# Designing a minibinder against a Lysobacter beta-lactamase hydrolase domain-containing protein

The target was a beta-lactamase hydrolase domain-containing protein from Lysobacter, possibly just one domain of it.

Target sequence: MATSIGLAHPVAGDANPADGKTEAATKATPLMNPRPGVYTAGQPVSTEWKSLRKRGITTVVNLRPMKEMGGRDEAKEVRAEGMTYIEVPIFTMQDINDVNAKKLKAALNAANGTPVLVHCASGNRVGGLMALMAAQEENMPAAQALALGKAAGMQSSEARVRELLHLPAAAPMPPAPPTPPAPPAKKD

Starting minibinder: PLLPPFRGKSRAQLRAWRRWLRWLRRDFNRTMRALLRRFRPGSPEYRAARAALRSWYRRRLRAALRRA

This is the structural model for those sequences.
Amino acid sequence: MATSIGLAHPVAGDANPADGKTEAATKATPLMNPRPGVYTAGQPVSTEWKSLRKRGITTVVNLRPMKEMGGRDEAKEVRAEGMTYIEVPIFTMQDINDVNAKKLKAALNAANGTPVLVHCASGNRVGGLMALMAAQEENMPAAQALALGKAAGMQSSEARVRELLHLPAAAPMPPAPPTPPAPPAKKD
Amino acid sequence: PLLPPFRGKSRAQLRAWRRWLRWLRRDFNRTMRALLRRFRPGSPEYRAARAALRSWYRRRLRAALRRA
């Protein structure tokens, strides 16, 4: 089943797919490149800004609210490397909306064709907001916008985007088994 | 095929997972077609987008298998 889906290989140059908890993820935050000139990610560590600038990134858009940042002054870190820093805070799924989609579009336009990184904690909010922006601000057909969002990191935010685009819900994953207080070993 | 995470599942649980895996495969194929229609086949942009989608579905599948 898994092999028939064709999920065997990550992007070239990405030695460890999705296993964000692998040794490569420990050393570097995984980058997605869902469209030319736009990179998406979860939270970069402070030592990664130099390498991101070397990729040609000139603008960093942070979707994490200030209160999520735990006192970390990311704006200072990014600007010290000569990059532009823009905030479009997404607190809840309700903040994935037309106002913030317009703000994200404006931030991408302000980069004037130079590469942009858009990040949150895991990439989920980035993927969701990008899908909505593509559909509403770029008139991308909904199926293509969802595909872009997934490529950008969309996970649970997909439900919010499908709702806003008036699309049927995605099929739910079967429920996880209950976490037993007794070990499953008595069944093993 | 019975992967190790599916050992010990009831017939009903296995049917639910088979339906979901079939849906996931169809969703992957549809998503690939939708995204890649915007790119010239064989271009660097096409390859990057395809790889990003493959990575996404692998992570989703792995997360699901950890829960199964």
């Amino acid at each position: 089943m898994a092999t028939s889906i064709g999920l065997a290989h990550p992007v070239a140059g990405d030695a460890n797919p999705a296993d964000g908890k692998t040794e490569a993820a420990t050393k570097a935050t995984p980058l997605m490149n869902p469209r030319p000139g736009v990179y998406t990610a979860g939270q970069p560590v402070s030592t990664e800004w130099k390498s991101l600038r070397k990729r040609g990134i000139t603008t960093v858009v942070n979707l994490r609210p200030m209160k999520e940042m735990g006192g970390r002054d990311e704006a200072k870190e990014v600007r010290a490397e000569g990059m532009t820093y823009i905030e479009v805070p997404i607190f809840t799924m309700q903040d994935i909306n037309d106002v913030n989609a317009k703000k994200l579009k404006a931030a991408l336009n302000a980069a004037n064709g130079t590469p942009v990184l858009v990040h949150c904690a895991s990439g989920n909010r980035v993927g969701g907001l990008m899908a909505l922006m593509a559909a509403q601000e770029e008139n991308m057909p909904a199926a293509q916008a969802l595909a872009l969002g997934k490529a950008a990191g969309m996970q649970s935010s997909e439900a919010r985007v499908r709702e806003l685009l008036h699309l049927p819900a995605a099929a739910p994953m079967p429920p996880a088994p209950p976490t037993p207080p007794a070990p499953p070993a008595k069944k093993d | 095929p019975l992967l190790p995470p599916f050992r010990g599942k009831s017939r009903a649980q296995l049917r639910a997972w088979r339906r979901w895996l079939r849906w996931l495969r169809r969703d992957f194929n549809r998503t690939m077609r939708a995204l890649l229609r915007r790119f010239r086949p064989g271009s660097p942009e096409y390859r990057a987008a395809r790889a990003a989608l493959r990575s996404w579905y692998r992570r989703r599948l792995r997360a699901a298998l950890r829960r199964a």

All structures and binding changes described here were predicted by computation, and none was observed experimentally.

## L35->R + A51->R + W56->Y

The L35->R + A51->R + W56->Y mutant was built from the parent sequence (the best design so far, here the starting one) and was predicted to be the weaker binder. It added a positive charge to each helix of an already arginine-rich binder and shrank an aromatic ring in helix 2. Neither design could be placed reliably on the target, so contacts offered no explanation. The changes were dropped.

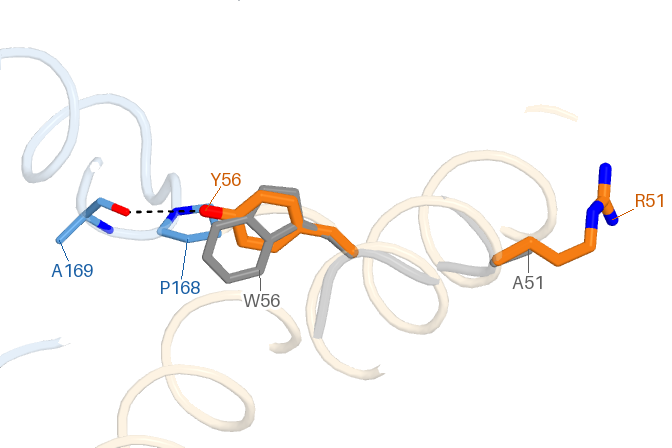
W56->Y and A51->R near target P168 and A169, with the old binder laid onto the new pose, old side chains in gray, new ones in orange and target residues in blue. The close-ups each come from a single predicted structure, whose polar contacts are dashed; only those that persist from model to model count as bonds in the text.

## D27->I + W56->F

With D27->I + W56->F, the binder was expected to bind worse. Helix 1 traded an acid for a branched hydrocarbon, and helix 2 lost its indole for a plain phenyl ring. The binding mode remained undefined, and the parent sequence stayed.

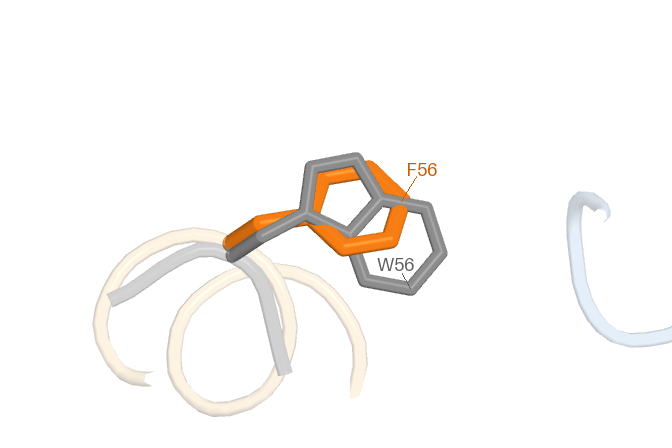
W56->F with the old binder laid onto the new pose, and no target residue close enough to draw.

## W23->L + A51->P

Against the target, the W23->L + A51->P mutant performed worse than the parent sequence in the prediction. Proline lacks the amide hydrogen that a helix needs, so it may have disrupted helix 2, while helix 1 gave up a broad aromatic surface. Without a trustworthy pose, either could have been responsible. Neither was kept.

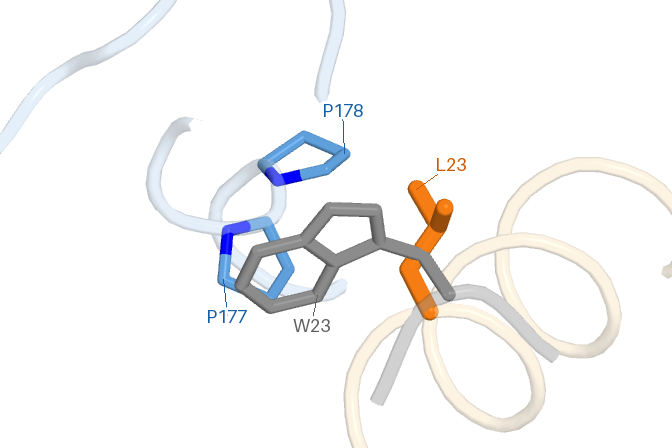
W23->L near target P177 and P178, with the old binder laid onto the new pose.

## W17->V + L53->W

The W17->V + L53->W mutant was also modelled as a weaker binder than its parent, and was discarded. It took a tryptophan out of helix 1 and put one into helix 2. Valine is a relatively poor helix former, but there was still no dependable interface on which to judge either change.

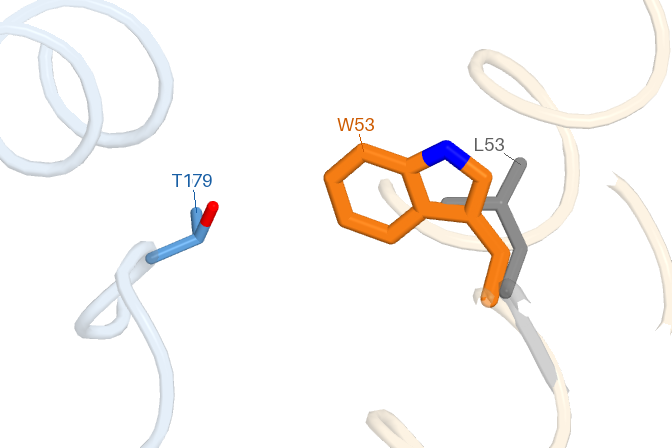
L53->W near target T179, with the old binder laid onto the new pose.

## D27->E + L61->V + R67->E

Making D27->E + L61->V + R67->E lowered predicted binding. These changes lengthened the acid in helix 1, shortened a hydrophobic side chain in helix 2 and reversed a charge at the binder's C-terminal end. The placement stayed uncertain, leaving the loss unexplained, and the parent sequence was retained.

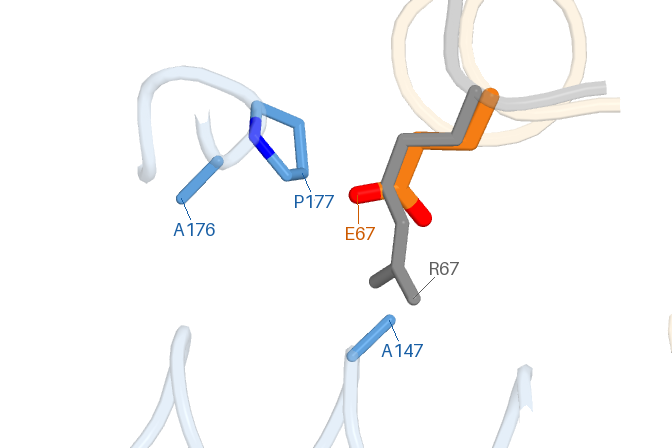
R67->E near target A147, A176 and P177, with the old binder laid onto the new pose.

## A16->K + D27->F + A49->S

The A16->K + D27->F + A49->S mutant fared worse than the parent sequence in the calculation, again without a reliable pose, and was set aside. Helix 1 gained a lysine and a phenyl ring, and helix 2 a hydroxyl. Binder D27 had now been replaced by isoleucine, glutamate and phenylalanine in losing mutants, though never on its own.

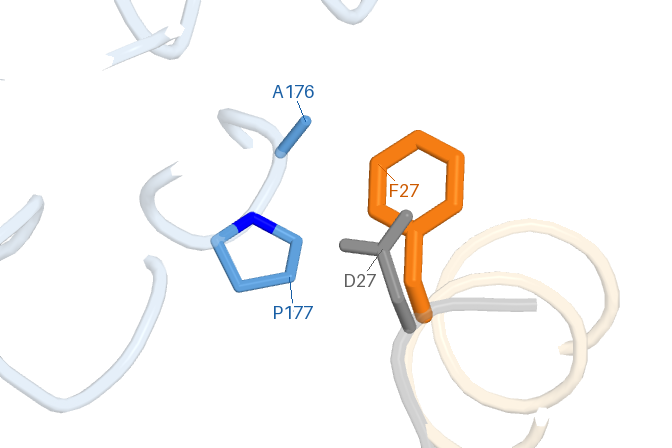
D27->F near target A176 and P177, with the old binder laid onto the new pose.

## F39->Y

The F39->Y mutant, built from the parent sequence, was predicted to be the stronger binder. It was also the first design with a well-defined position on the target. Binder Y39, in the loop between the helices, hydrogen-bonded to the backbone of target P34 and rested against target P36.

The only chemical addition was a hydroxyl. Tyrosine plausibly suited this proline-containing loop because its ring could lie against a proline while the hydroxyl reached a backbone carbonyl, a directional interaction that phenylalanine's side chain cannot make. This mutant became the parent sequence.

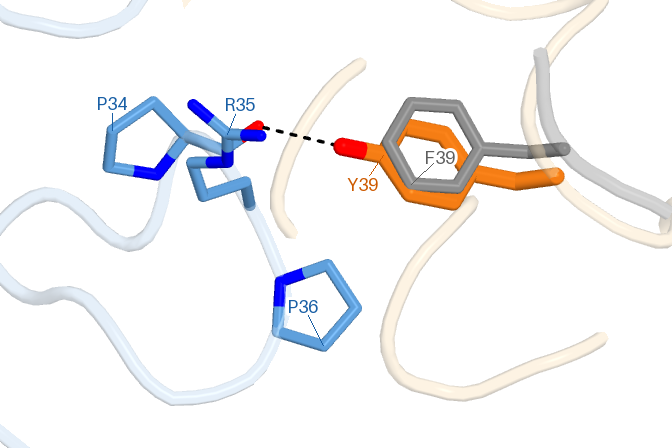
F39->Y beside target P34, R35 and P36.

## W56->F

With W56->F alone, the binder was expected to bind worse. In the parent, W56 in helix 2 lay against target K150, M154 and Q155 and hydrogen-bonded to the backbone of M154. Phenylalanine offers less surface and no side-chain donor, which may explain why the mutant no longer had a dependable pose. Tryptophan stayed.

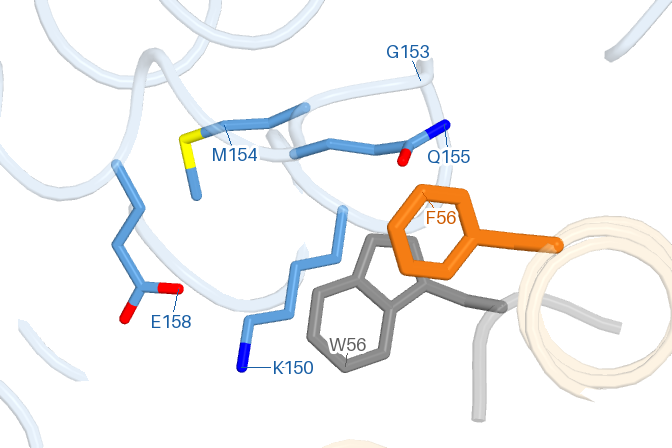
W56->F among target K150, G153, M154, Q155 and E158.

## R67->L

The R67->L mutant performed far worse than the parent sequence in the prediction and was rejected. Binder R67 had leaned on M173 in the target's proline-rich tail, and with leucine the complex became ill-defined. Although leucine usually pairs well with methionine, arginine's reach or polar tip apparently mattered here.

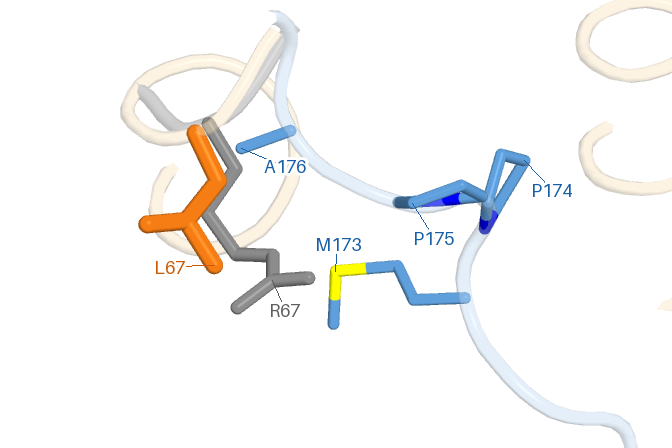
R67->L near target M173, P174, P175 and A176, with the mutant laid onto the parent's pose.

## Q13->Y + T31->D + W56->F

The Q13->Y + T31->D + W56->F mutant was computed to be a far stronger binder than its parent. In helix 1, T31 had contacted only target A147. D31 kept that contact, met target K150 and formed a salt bridge with it. Binder Q13 had grazed target P177, and Y13 grazed both P175 and P177. Binder F56 stayed against target K150 and M154, but lost tryptophan's backbone hydrogen bond and its contact with Q155.

The pose shifted, separating binder W17 from target M173 and binder R58 from target L7 and A8, and bringing binder R60 close to the like-charged target K150. The new salt bridge was an attractive explanation for the gain, but was not tested in isolation. Since W56->F had lost on its own, it was either outweighed by its companions or better suited to the new pose. All three changes were carried forward.

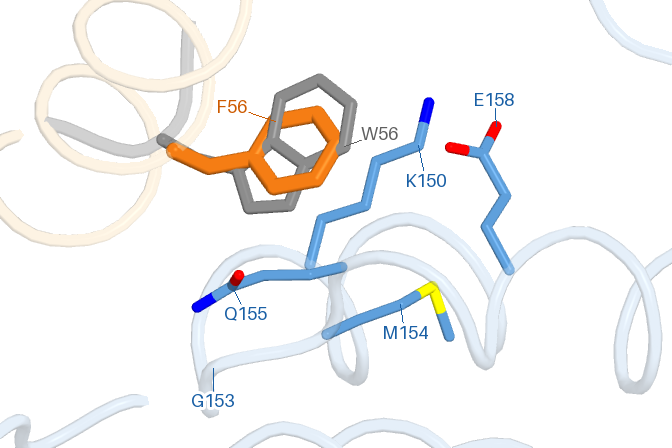
W56->F among target K150, G153, M154, Q155 and E158.

## R25->L + Y57->E + R67->Y

With R25->L + Y57->E + R67->Y, predicted binding fell sharply and the pose became unreliable. Binder R25 in helix 1 had only brushed target I5, but Y57 in helix 2 had both lain against target K150 and hydrogen-bonded to it, and R67 had contacted target M173. Glutamate might have been expected to suit a lysine, yet it could not supply tyrosine's flat surface. Losing R67, already costly with leucine, was an equally plausible cause. None of the changes was kept.

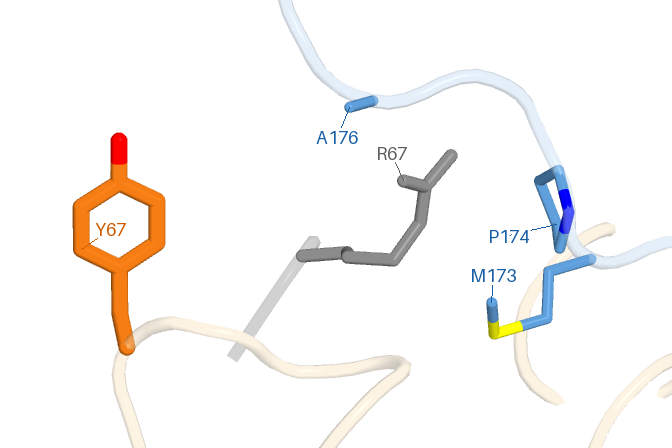
R67->Y near target M173, P174 and A176, with the mutant laid onto the parent's pose.

## R58->L + R59->Y

In the prediction, the R58->L + R59->Y mutant did far worse than the parent sequence and could not be placed with confidence. Both helix 2 arginines had been peripheral: R58 skimmed target A15, and R59 skimmed target M32, G153, M154 and Q155. Such faint contacts did not account for so large a loss, and the parent sequence stood.

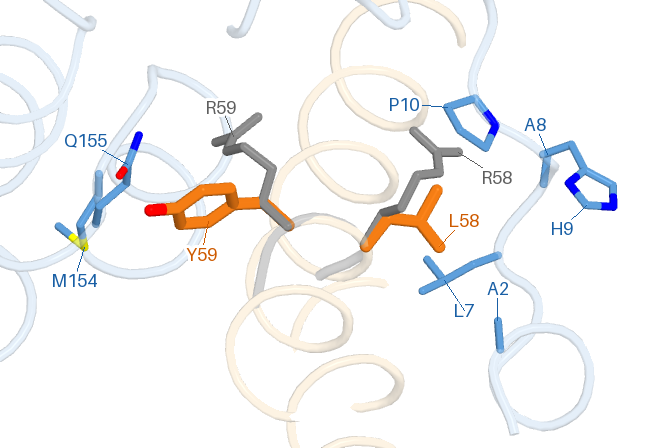
R58->L and R59->Y near target A2, L7, A8, H9, P10, M154 and Q155, with the mutant laid onto the parent's pose.

## R38->L + R59->Q

The R38->L + R59->Q mutant came out as the stronger predicted binder. Binder R38, at the end of helix 1, had hydrogen-bonded to target Q144 but sat close to the positive charge of target R35. Leucine gave up the bond, removed the likely repulsion and nestled against target M140 and Q144. In helix 2, Q59 replaced arginine's glancing contacts with a hydrogen bond to target Q155, a natural pairing of amides.

As the pose adjusted, binder R37 met target Q144, binder Y39 met target R35, and binder A49 met target P34. Binder L35 drew away from target A147 and L148, and binder L53 from target A151. Either change could have driven the gain, and both entered the parent sequence.

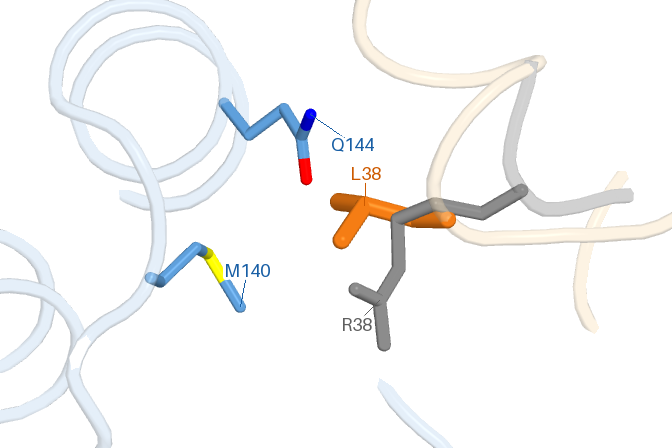
R38->L beside target M140 and Q144.

## F6->E + L21->R + A49->E

With F6->E + L21->R + A49->E, the binder was expected to bind far worse, and its placement became uncertain. Binder F6, in the N-terminal loop, had touched target L7. Binder L21, in helix 1, had touched target I5 and L7, and A49, in helix 2, had sat against target P34. All three nonpolar contacts were handed to charged side chains, which are costly to strip of water and were probably poor partners for these surfaces. The mutant was discarded.

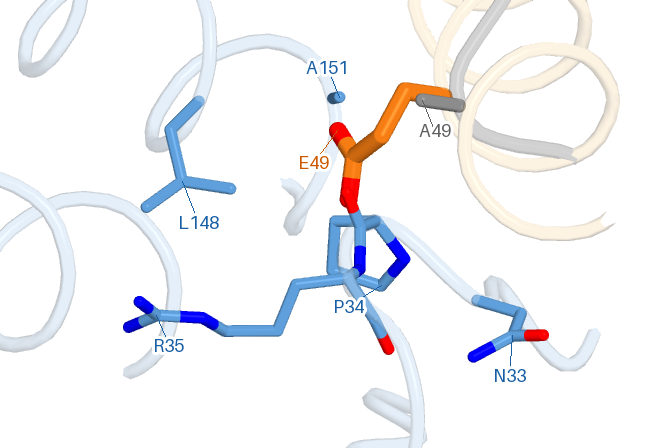
A49->E near target N33, P34, R35, L148 and A151, with the mutant laid onto the parent's pose.

## P1->H + F6->M + D31->S

The P1->H + F6->M + D31->S mutant performed on par with the parent sequence in the calculation, so the parent stayed. At the binder's N-terminus, P1 had grazed target A8 and H1 grazed target A2, while M6 did not hold phenylalanine's contact with target L7. Binder S31 exchanged aspartate's salt bridge and packing for a hydrogen bond to target K150.

In the shifted pose, binder Y57 gained packing against target K150 and binder R67 left target M173. The salt bridge therefore seemed replaceable, at least in this combination, where K150 still had a polar partner at that position.

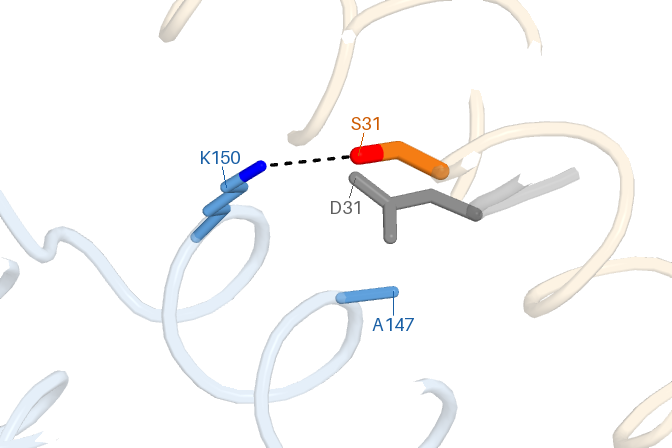
D31->S beside target A147 and K150.

## R18->Q + A52->G + R60->K

The R18->Q + A52->G + R60->K mutant was predicted to be a stronger binder than its parent. Binder R18 in helix 1 had contacted target L7, whereas Q18 found no lasting partner. In helix 2, A52 had pressed against target M32 and A151, and G52 only brushed M32, K150 and A151. Binder K60 preserved arginine's salt bridge to target E158.

These mostly lighter contacts did not explain the gain. The pose moved, and removing a methyl group and a positive charge may have let the binder settle more comfortably. All three changes were kept.

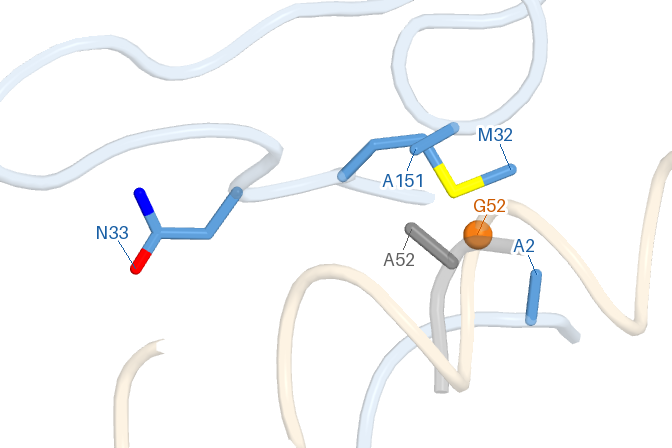
A52->G near target A2, M32, N33 and A151.

## A68->F

With A68->F, the binder was expected to bind about equally well. Its last residue had made no persistent target contact as alanine, and as phenylalanine it just reached target P177. A ring at a chain end, probably mobile, seemed to add little, and the change was not adopted.

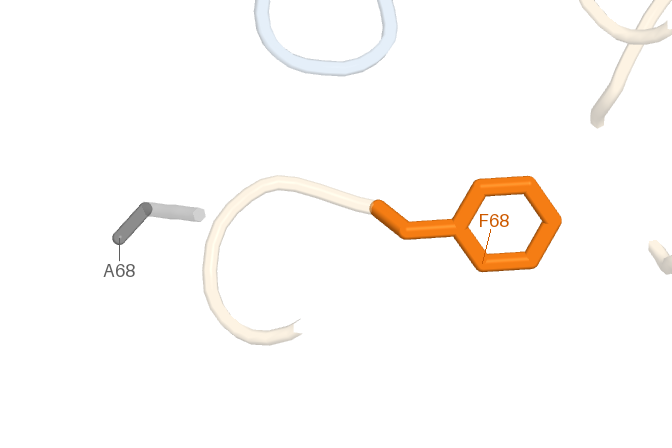
A68->F with the old binder laid onto the new pose, and no target residue close enough to draw.

## S55->G + F56->A + R58->K

The S55->G + F56->A + R58->K mutant performed worse than the parent sequence in the prediction and was dropped. All three changes lay in helix 2. Binder F56 had covered target K150, M154 and E158, but alanine only skimmed K150 and Q155. G55 lost serine's faint touch on target M32, and neither R58 nor K58 engaged the target steadily.

Helix 1 also shifted along the target's tail. Binder A16 met target P177, W17 moved from target P174 to A176, W20 left target A171 and hydrogen-bonded to the backbone of P174, and W23 left target A170. Losing the phenyl ring was the likeliest cause of the decline, although another glycine could also have loosened helix 2.

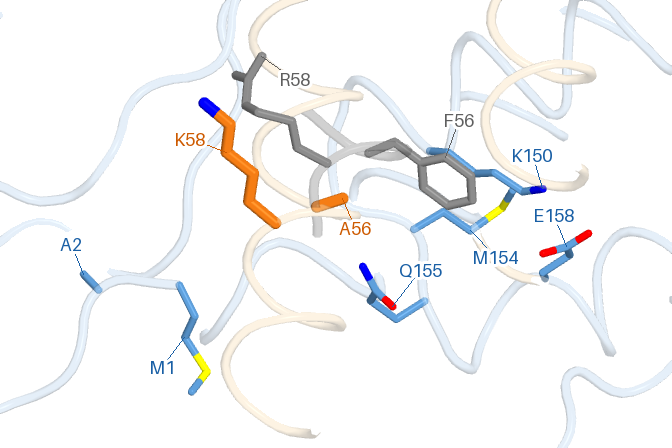
F56->A and R58->K near target M1, A2, K150, M154, Q155 and E158.

## The final design

The best design overall carried Q13->Y + R18->Q + T31->D + R38->L + F39->Y + A52->G + W56->F + R59->Q + R60->K. It was predicted to bind far better than the starting design, with a confidently modelled interface.

Final sequence: PLLPPFRGKSRAYLRAWQRWLRWLRRDFNRDMRALLRLYRPGSPEYRAARAGLRSFYRQKLRAALRRA

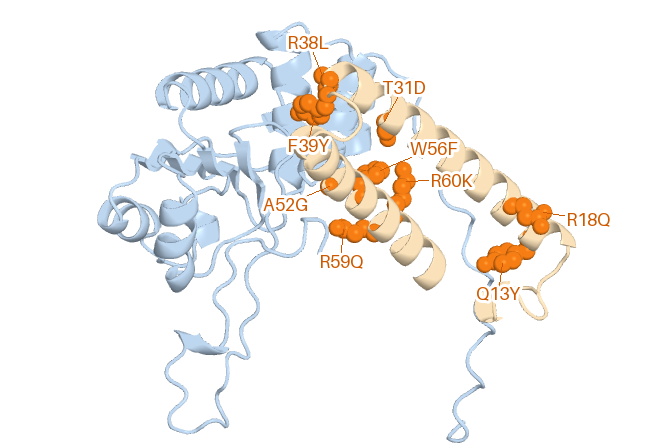
The whole final complex, with the target in pale blue, the binder in pale orange and the side chains that differ from the start as orange spheres.

## What this target wants from a binder

The predictions favored surrounding target K150 with acidic and hydrophobic side chains. Binder D27 formed salt bridges with target K150 and R162, despite lying near target E158. Binder D31 also paired with K150, though serine was tolerated in one combination. Binder L53 and F56 lay against that lysine, and Y57 hydrogen-bonded to it. Position 56 appeared to need a large ring, with the choice of tryptophan or phenylalanine depending on context. Nearby, the favored designs offered an amide at 59 to target Q155 and a positive charge at 60 to target E158.

At the binder's turn, the predictions favored tyrosine at 39 for the target's P34 to P36 loop, the only gain traced to a single change. They also favored leucine at 38 against target M140 and Q144, with the small binder A48 and A49 against target N33 and P34. The target's tail, from A170 to P177, was met by the rings of binder Y13, W17, W20 and W23, and by R67, which contacted M173 and hydrogen-bonded to the backbone of P174.

The clearest thing to avoid was replacing binder R67. With less certainty, because the changes came in groups, the predictions also disfavored replacing D27 or Y57, stripping the ring from 56, putting proline in helix 2, making 58 and 59 hydrophobic together, and placing charges against nonpolar target surfaces.